Mutating a nanobody against a Burkholderia thioredoxin domain-containing protein

The target is a thioredoxin domain-containing protein from the Burkholderia cepacia complex: MLKVESPAQLSGQVLTASKALLFLTKPGCPESPVVKDRLERIAGRNSSLVIAMADMSRVPGLATVLKVSQSPTVVLFRRGQRISELTGRMTGMQIQALVDSVHW

The starting nanobody, numbered sequentially rather than by an antibody scheme: QVQLQESGGGLVEAGGSLRLSCLGSGLTSSLLRMGWFRQAPGKEREFVASIGWRSGDTNYADSVKGRFTISRDNAKNTVYLQMSSLKPEDTAVYYCAGKDLREGDVWGQGTQVTVSS

Computed backbone of the complex, before any changes:
């Protein structure tokens, strides 16, 4: 899983992928370890899927640019276009449904 | 539960235009994308177009690119398919569809579009 520590890294390593999930979290979010684990399992089944995470408190302006205020949030990108997202408590099945929406 | 109702189908001459509408009820924050599929007699249902319910991101089948436009009006819980430069090959039953986190894939009843040559 990539760590996104700057807007340039987001643009160069995540938004250039054909499909990517970006996991947005905050310090102390109790859901973060579980969401991270679920994303890694999904990526293990999807070799073309880029997964990345960003701590919104450590990357100033990222939450504003992405229009995300809640943790956890997972955003699906297709060739740099934001196409779907999940916010709050999420299951592995819900994350898989998000990934599957890339085909729509 | 999510329910979808299509309207606007009909008979149209080749080269003509038609606008389909899909009214959704029971929509919640679990809805990811809305779209249109079609099925001609004896053929499998095929993807036509979709739009992200919140993102507005659009996707189109190659066969309709440049001729069909999908749009949404979130305030009216409605998705539109503007069809232009229609061909006899576009003749099919058109289904509104939703990809929903809780209910899975949700389908409308279908509306017939017939394009005469």
């Amino acid at each position: 899983m990539l760590k996104v520590e700057s807007p340039a890294q987001l643009s160069g390593q995540v938004l250039t992928a054909s499909k990517a999930l970006l996991f947005l979290t905050k310090p102390g979010c109790p859901e973060s370890p579980v969401v991270k684990d679920r994303l890694e399992r999904i990526a293990g089944r999807n070799s073309s899927l880029v997964i990345a995470m960003a701590d919104m408190s450590r990357v100033p302006g990222l939450a504003t640019v992405l229009k995300v205020s809640q943790s956890p949030t997972v955003v699906l990108f297709r060739r740099g276009q934001r196409i779907s997202e999940l916010t709050g408590r999420m299951t592995g099945m819900q994350i898989q449904a998000l990934v599957d929406s890339v085909h729509w | 539960q999510v329910q979808l109702q299509e309207s606007g189908g009909g008979l149209v001459e080749a080269g003509g235009s038609l606008r389909l509408s899909c009214l959704g009820s029971g929509l919640t924050s679990s809805l990811l994308r809305m779209g249109w599929f079609r099925q001609a007699p004896g053929k499998e249902r095929e993807f036509v177009a979709s739009i992200g319910w919140r993102s507005g991101d659009t996707n189109y089948a190659d066969s309709v690119k440049g001729r069909f436009t999908i749009s949404r009006d979130n305030a009216k819980n409605t998705v539109y398919l503007q069809m232009s430069s229609l061909k006899p090959e576009d003749t099919a039953v058109y289904y509104c569809a939703g990809k929903d986190l809780r209910e899975g894939d949700v389908w409308g009843q279908g509306t017939q579009v017939t394009v005469s040559s």

Nothing here was measured; the structures and all effects on binding are computed predictions.

1. The nanobody's arginine 33 goes to leucine and threonine 58 to glutamate. Arg33, in CDR1, hydrogen-bonds to the backbone of target Ile83, rests on Trp104 and lies near Arg78; Thr58, in CDR2, has no lasting contact. Versus the parent, here the starting nanobody, this mutant is predicted to be the weaker binder. No reliable pose emerges. Leucine's side chain cannot make that hydrogen bond, but either mutation could be responsible.

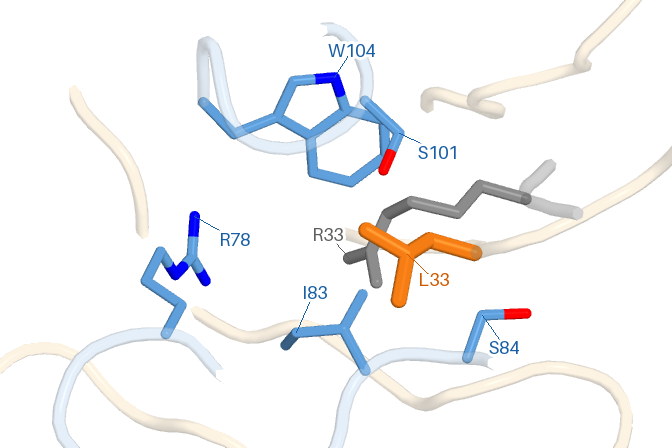
Arginine 33 to leucine near target Arg78, Ile83 and Trp104, with the old side chain gray, the new one orange and target residues blue. Throughout, dashed lines are the polar contacts of just the one model drawn; a bond that most other predictions lack is treated as absent in the text.

2. In CDR3, alanine 97 goes to phenylalanine and aspartate 105 to isoleucine. The alanine sits against target Trp104, which the aspartate only grazes. The pair makes predicted binding inferior to the parent's. The pose is uncertain, though a phenyl ring may take space the indole needs.

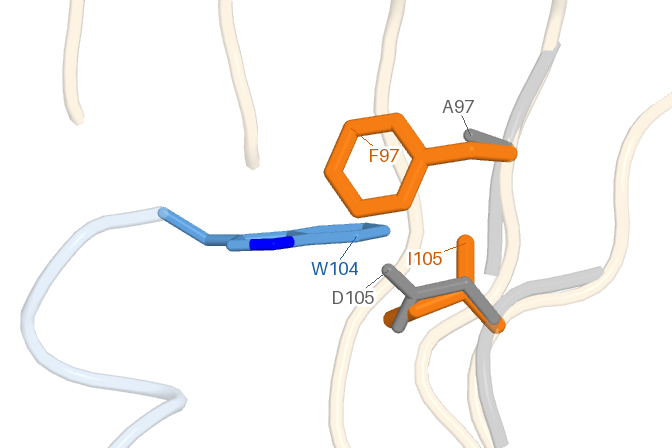
Alanine 97 to phenylalanine and aspartate 105 to isoleucine, overlaid on the parent's pose beside target Trp104.

3. Leucine 32, a CDR1 residue lying against target Leu98, goes to alanine. This is predicted to render the nanobody more potent at binding, and the mutant becomes the parent. Ala32 just brushes target Ser84, while binder Leu101 trades target Gln94 for Ala97 and Leu98, and binder Arg33 gains a hydrogen bond to the target's Trp104 backbone. Trimming one leucine seems to let the other settle onto the hydrophobic face of the helix.

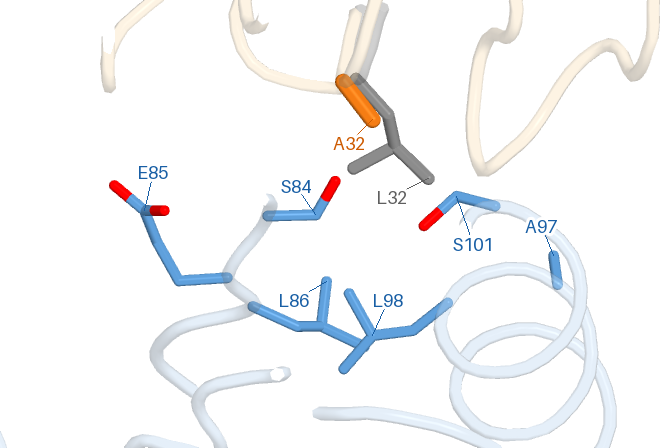
Leucine 32 to alanine, with target Ser84, Leu86, Ala97 and Leu98.

4. Arginine 33 goes to alanine and arginine 54 to tyrosine. Arg33 bonds to the target backbone at Ile83 and Trp104; Arg54, in CDR2, forms a salt bridge with target Glu85. In the model this looks like a far worse binder than the parent. It cannot be placed with confidence, plausibly because two polar anchors disappear together.

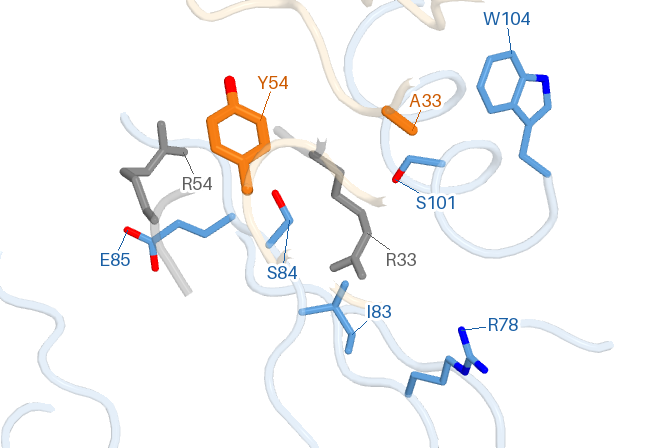
Arginine 33 to alanine and arginine 54 to tyrosine, with target Ile83, Glu85 and Trp104.

5. Aspartate 57 goes to serine and lysine 99 to arginine. Asp57, in CDR2, pairs with target Arg78 and touches Ile83; Lys99, in CDR3, lies along target Ser101 and Trp104. The mutant is predicted to bind less avidly than the parent. Ser57 bonds to the backbone of target Arg82, and Arg99 to that of Asp100 while keeping the lysine's contacts. These gains apparently fail to repay the loss of the salt bridge and of binder Arg33's bond to target Trp104.

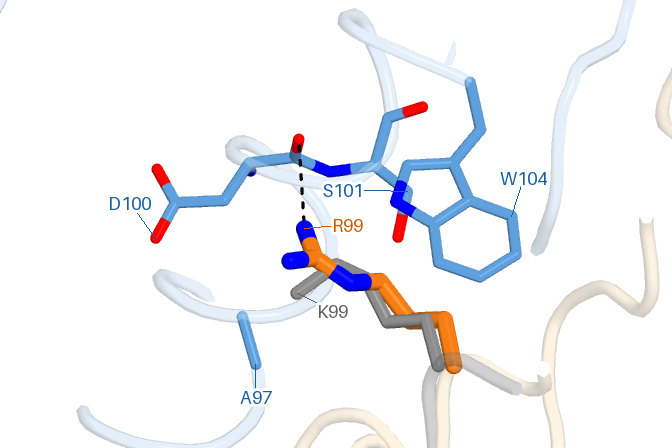
Lysine 99 to arginine, with target Asp100, Ser101 and Trp104.

6. Glycine 35 goes to leucine in CDR1, and serine 50 to alanine in CDR2. Gly35 grazes target Trp104, while Ser50 lies against that residue and bonds to its backbone. With these mutations, the nanobody is expected to bind much more loosely. There is no dependable pose; I suspect the leucine crowds the tryptophan, though the two effects cannot be separated.

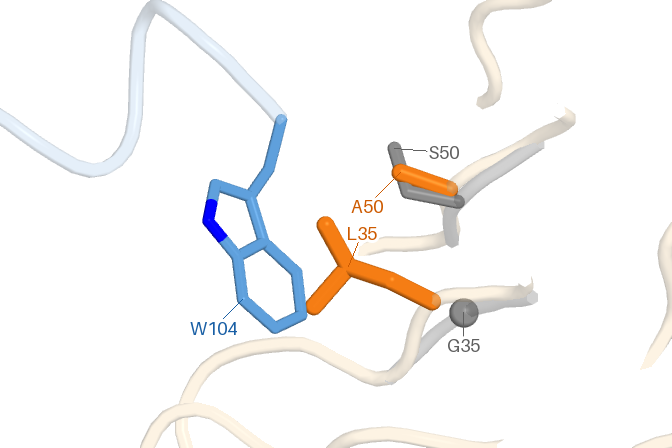
Glycine 35 to leucine and serine 50 to alanine, overlaid on the parent's pose beside target Trp104.

7. In CDR2, serine 55 goes to tryptophan and threonine 58 to methionine. Ser55 scarcely reaches target Arg82 and Ile83, and Thr58 now skims target Arg78. Versus the parent, this mutant is predicted to be much the stronger binder, and both mutations are kept. Trp55 spreads over target Lys67, Arg82 and Glu85, whose long side chains offer a good bed for an indole. Met58 makes no lasting contact, so the tryptophan is the likelier contributor, although it is not tested alone.

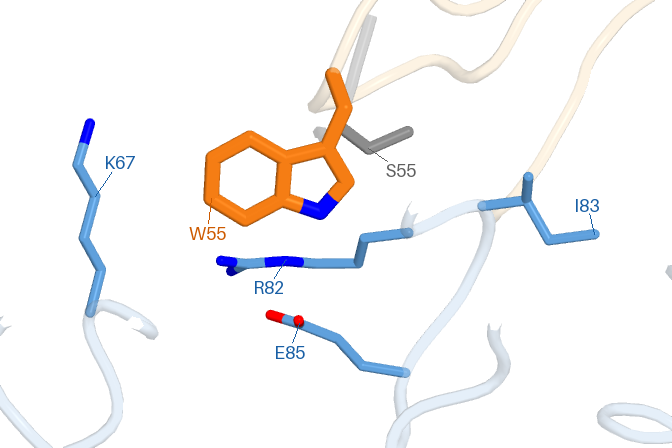
Serine 55 to tryptophan, with target Lys67, Arg82, Ile83 and Glu85.

8. Serine 50 goes to glycine and glutamate 103 to arginine. Ser50 still touches and hydrogen-bonds to target Trp104; Glu103, in CDR3, has no regular partner. The pair makes computed binding superior to the parent's, and is carried forward. Gly50 only brushes the tryptophan, Arg103 stays free, and binder Arg33 gains contact with target Ser101 while losing its bond to Ile83. These contacts do not readily explain the improvement.

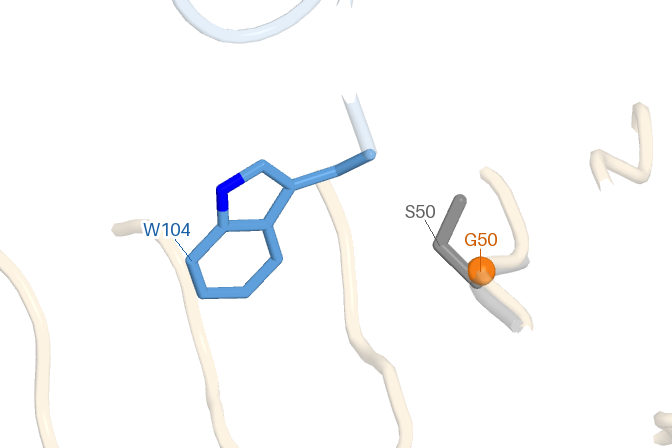
Serine 50 to glycine, beside target Trp104.

9. Arginine 54 goes to serine and leucine 101 to isoleucine. Arg54 pairs with target Glu85 near Arg82, and Leu101, in CDR3, nestles among target Leu86, Ala97 and Leu98. The mutations are predicted to render the nanobody far less potent at binding. No convincing pose is found. Serine cannot form the salt bridge, and beta-branched isoleucine may fit the hydrophobic patch poorly.

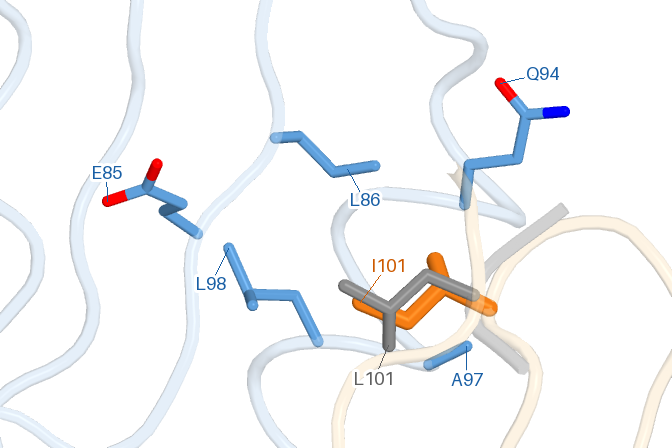
Leucine 101 to isoleucine, with target Leu86, Ala97 and Leu98.

10. Glycine 50 goes to aspartate and glycine 98, in CDR3, to methionine. Both glycines lightly touch target Trp104. As modelled, this looks like a much worse binder than the parent. Its placement is unresolved, but added charge and bulk so near the indole could well exclude it.

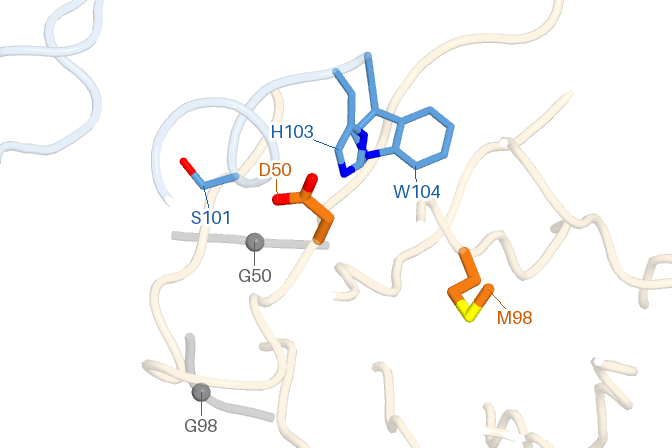
Glycine 50 to aspartate and glycine 98 to methionine, with target Ser101, His103 and Trp104.

11. Alanine 32 goes to threonine and tryptophan 55 to tyrosine. Ala32 skims target Ile83 and Ser84; Trp55 covers target Lys67, Arg82 and Glu85, hydrogen-bonding to the last. The mutant is predicted to bind far less avidly than the parent. Thr32 bonds to target Ser84 and Tyr55 to target Arg82 and Glu85, but the Lys67 contact goes, and binder Asp57 and Asn59 both let go of target Arg78. The new hydrogen bonds seem a poor exchange.

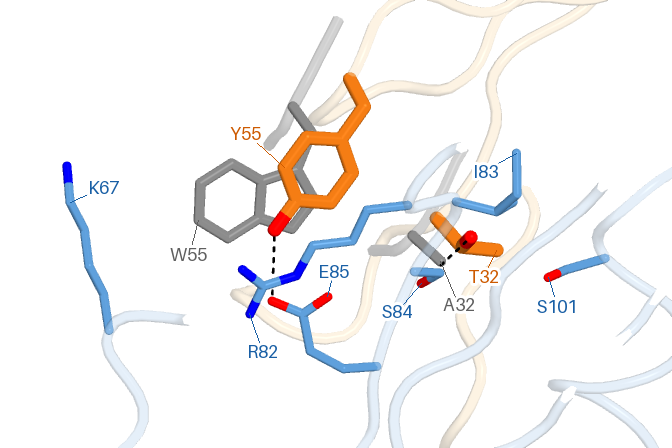
Alanine 32 to threonine and tryptophan 55 to tyrosine, with target Lys67, Arg82, Ser84 and Glu85.

12. Asparagine 59, which lies in CDR2 against target Arg78 and Trp104, goes to glycine. With this mutation, the nanobody is expected to bind more loosely. Gly59 retains only a glancing contact with the arginine, suggesting that the asparagine's packing is useful.

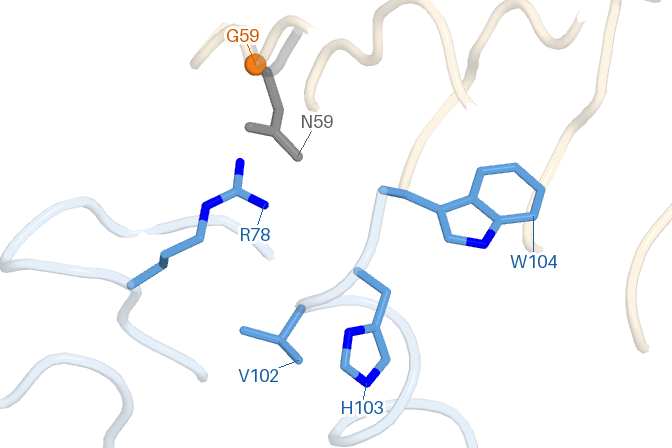
Asparagine 59 to glycine, with target Arg78 and Trp104.

13. Arginine 33 goes to phenylalanine. The arginine sits near target Arg78, touches Ser101 and Trp104, and bonds to the latter's backbone. Versus the parent, this mutant is modelled as the weaker binder. Phe33 contacts target Ile83, Ser101 and Trp104, but binder Trp55 slips from target Lys67 toward Ile83, and binder Asp105 leaves Trp104. The lost hydrogen bond and these shifts appear to outweigh any relief from charge repulsion.

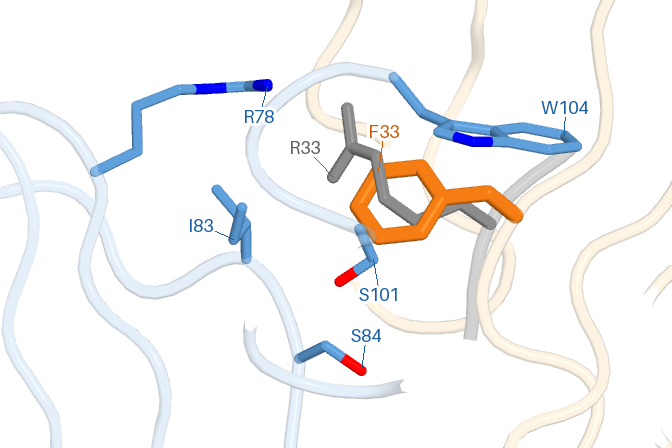
Arginine 33 to phenylalanine, with target Arg78, Ile83, Ser101 and Trp104.

14. Glycine 35 goes to asparagine and leucine 101 to isoleucine. Gly35 borders target Trp104, and Leu101 rests on target Leu86, Ala97 and Leu98. The pair makes computed binding far inferior to the parent's. No trustworthy pose results. Crowding of the tryptophan and an ill-fitting isoleucine are both plausible, and neither is isolated.

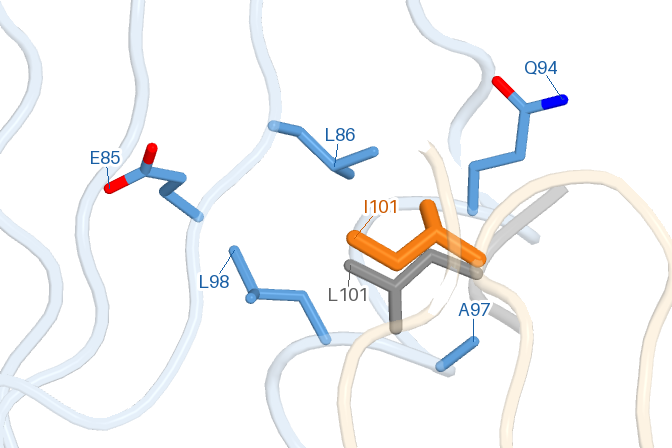
Leucine 101 to isoleucine, overlaid on the parent's pose near target Leu86, Ala97 and Leu98.

15. Arginine 54 goes to histidine and asparagine 59 to aspartate. Arg54 bridges to target Glu85, while Asn59 touches target Arg78 and Trp104. The mutations are predicted to render the nanobody much less potent at binding. Neither new residue holds a contact, and binder Trp55 loses target Lys67. Histidine is probably too short and too weakly charged to replace arginine, and the aspartate finds no salt bridge despite the nearby Arg78.

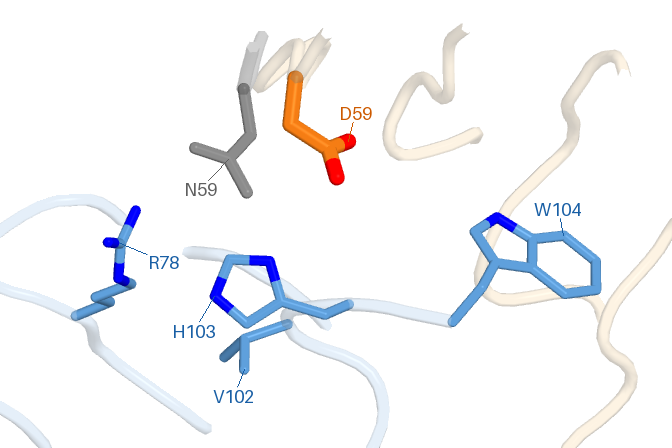
Asparagine 59 to aspartate, with target Arg78 and Trp104.

16. Glycine 98, just within reach of target Trp104, goes to arginine. In the model this looks like a far worse binder than the parent. The pose is undetermined; there may be no room for a long side chain, or CDR3 may need glycine's flexible backbone.

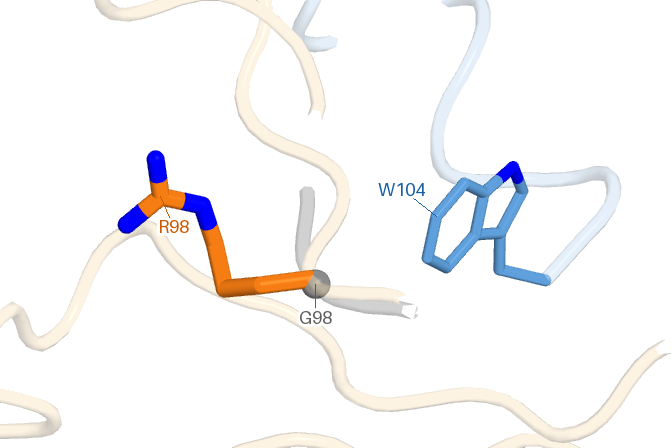
Glycine 98 to arginine, overlaid on the parent's pose beside target Trp104.

17. Aspartate 57 goes to glutamate and leucine 101 to tyrosine. Asp57 engages target Arg78 and Ile83, and Leu101 covers target Leu86, Ala97 and Leu98. The mutant is predicted to bind much less avidly than the parent. It has no well-defined pose. Both replacements are larger, so either may overrun its site, even though glutamate preserves the charge.

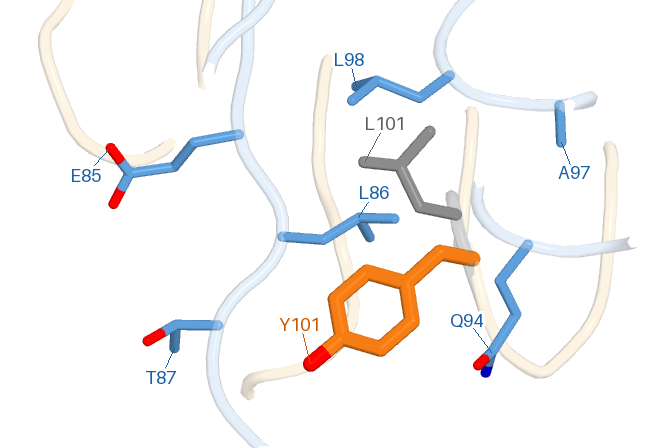
Leucine 101 to tyrosine, with target Leu86, Gln94, Ala97 and Leu98.

18. Glycine 98, at the edge of target Trp104, goes to leucine. With this mutation, the nanobody is expected to bind far more loosely. Again the complex is poorly defined. Since leucine and arginine fare alike, bulk or loss of glycine's flexibility is a likelier cause than charge.

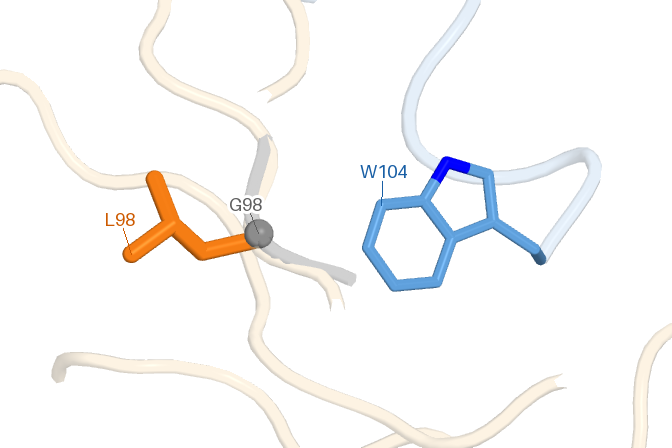
Glycine 98 to leucine, beside target Trp104.

The best design overall is mutant 8, predicted to bind far better than the starting nanobody. It carries leucine 32 to alanine, serine 50 to glycine, serine 55 to tryptophan, threonine 58 to methionine and glutamate 103 to arginine.

Its sequence: QVQLQESGGGLVEAGGSLRLSCLGSGLTSSLARMGWFRQAPGKEREFVAGIGWRWGDMNYADSVKGRFTISRDNAKNTVYLQMSSLKPEDTAVYYCAGKDLRRGDVWGQGTQVTVSS

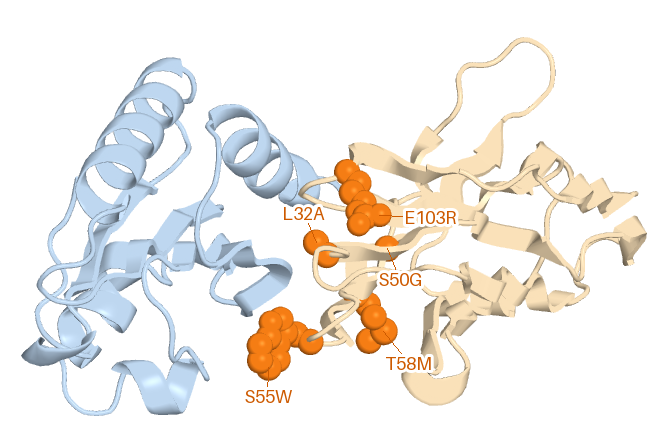
The final complex, with the target pale blue, the nanobody pale orange and side chains that differ from the start as orange spheres.

The predictions favor a binder that encloses target Trp104 without crowding it. Framework Phe37 and Phe47 line that site with binder Arg33, Asn59, Ala97, Lys99 and Asp105, and glycine is preferred at 35, 50 and 98. Along the target's strands, they favor complementary charges, binder Arg54 for Glu85 and binder Asp57 for Arg78, and a tryptophan at 55 across target Lys67, Arg82 and Glu85. The target's Leu86, Ala97 and Leu98 patch suits a leucine at 101 with a small residue at 32, while binder Arg102 hydrogen-bonds to target Gln94 and the backbone of Thr87 and Arg89. The predictions argue against adding bulk around Trp104, replacing Arg33 with a hydrophobic residue, or trading salt bridges for hydrogen bonds. Only the preferences at binder positions 32, 33, 59 and 98 rest on single mutations; the others are inferred from paired mutations or from modelled contacts alone.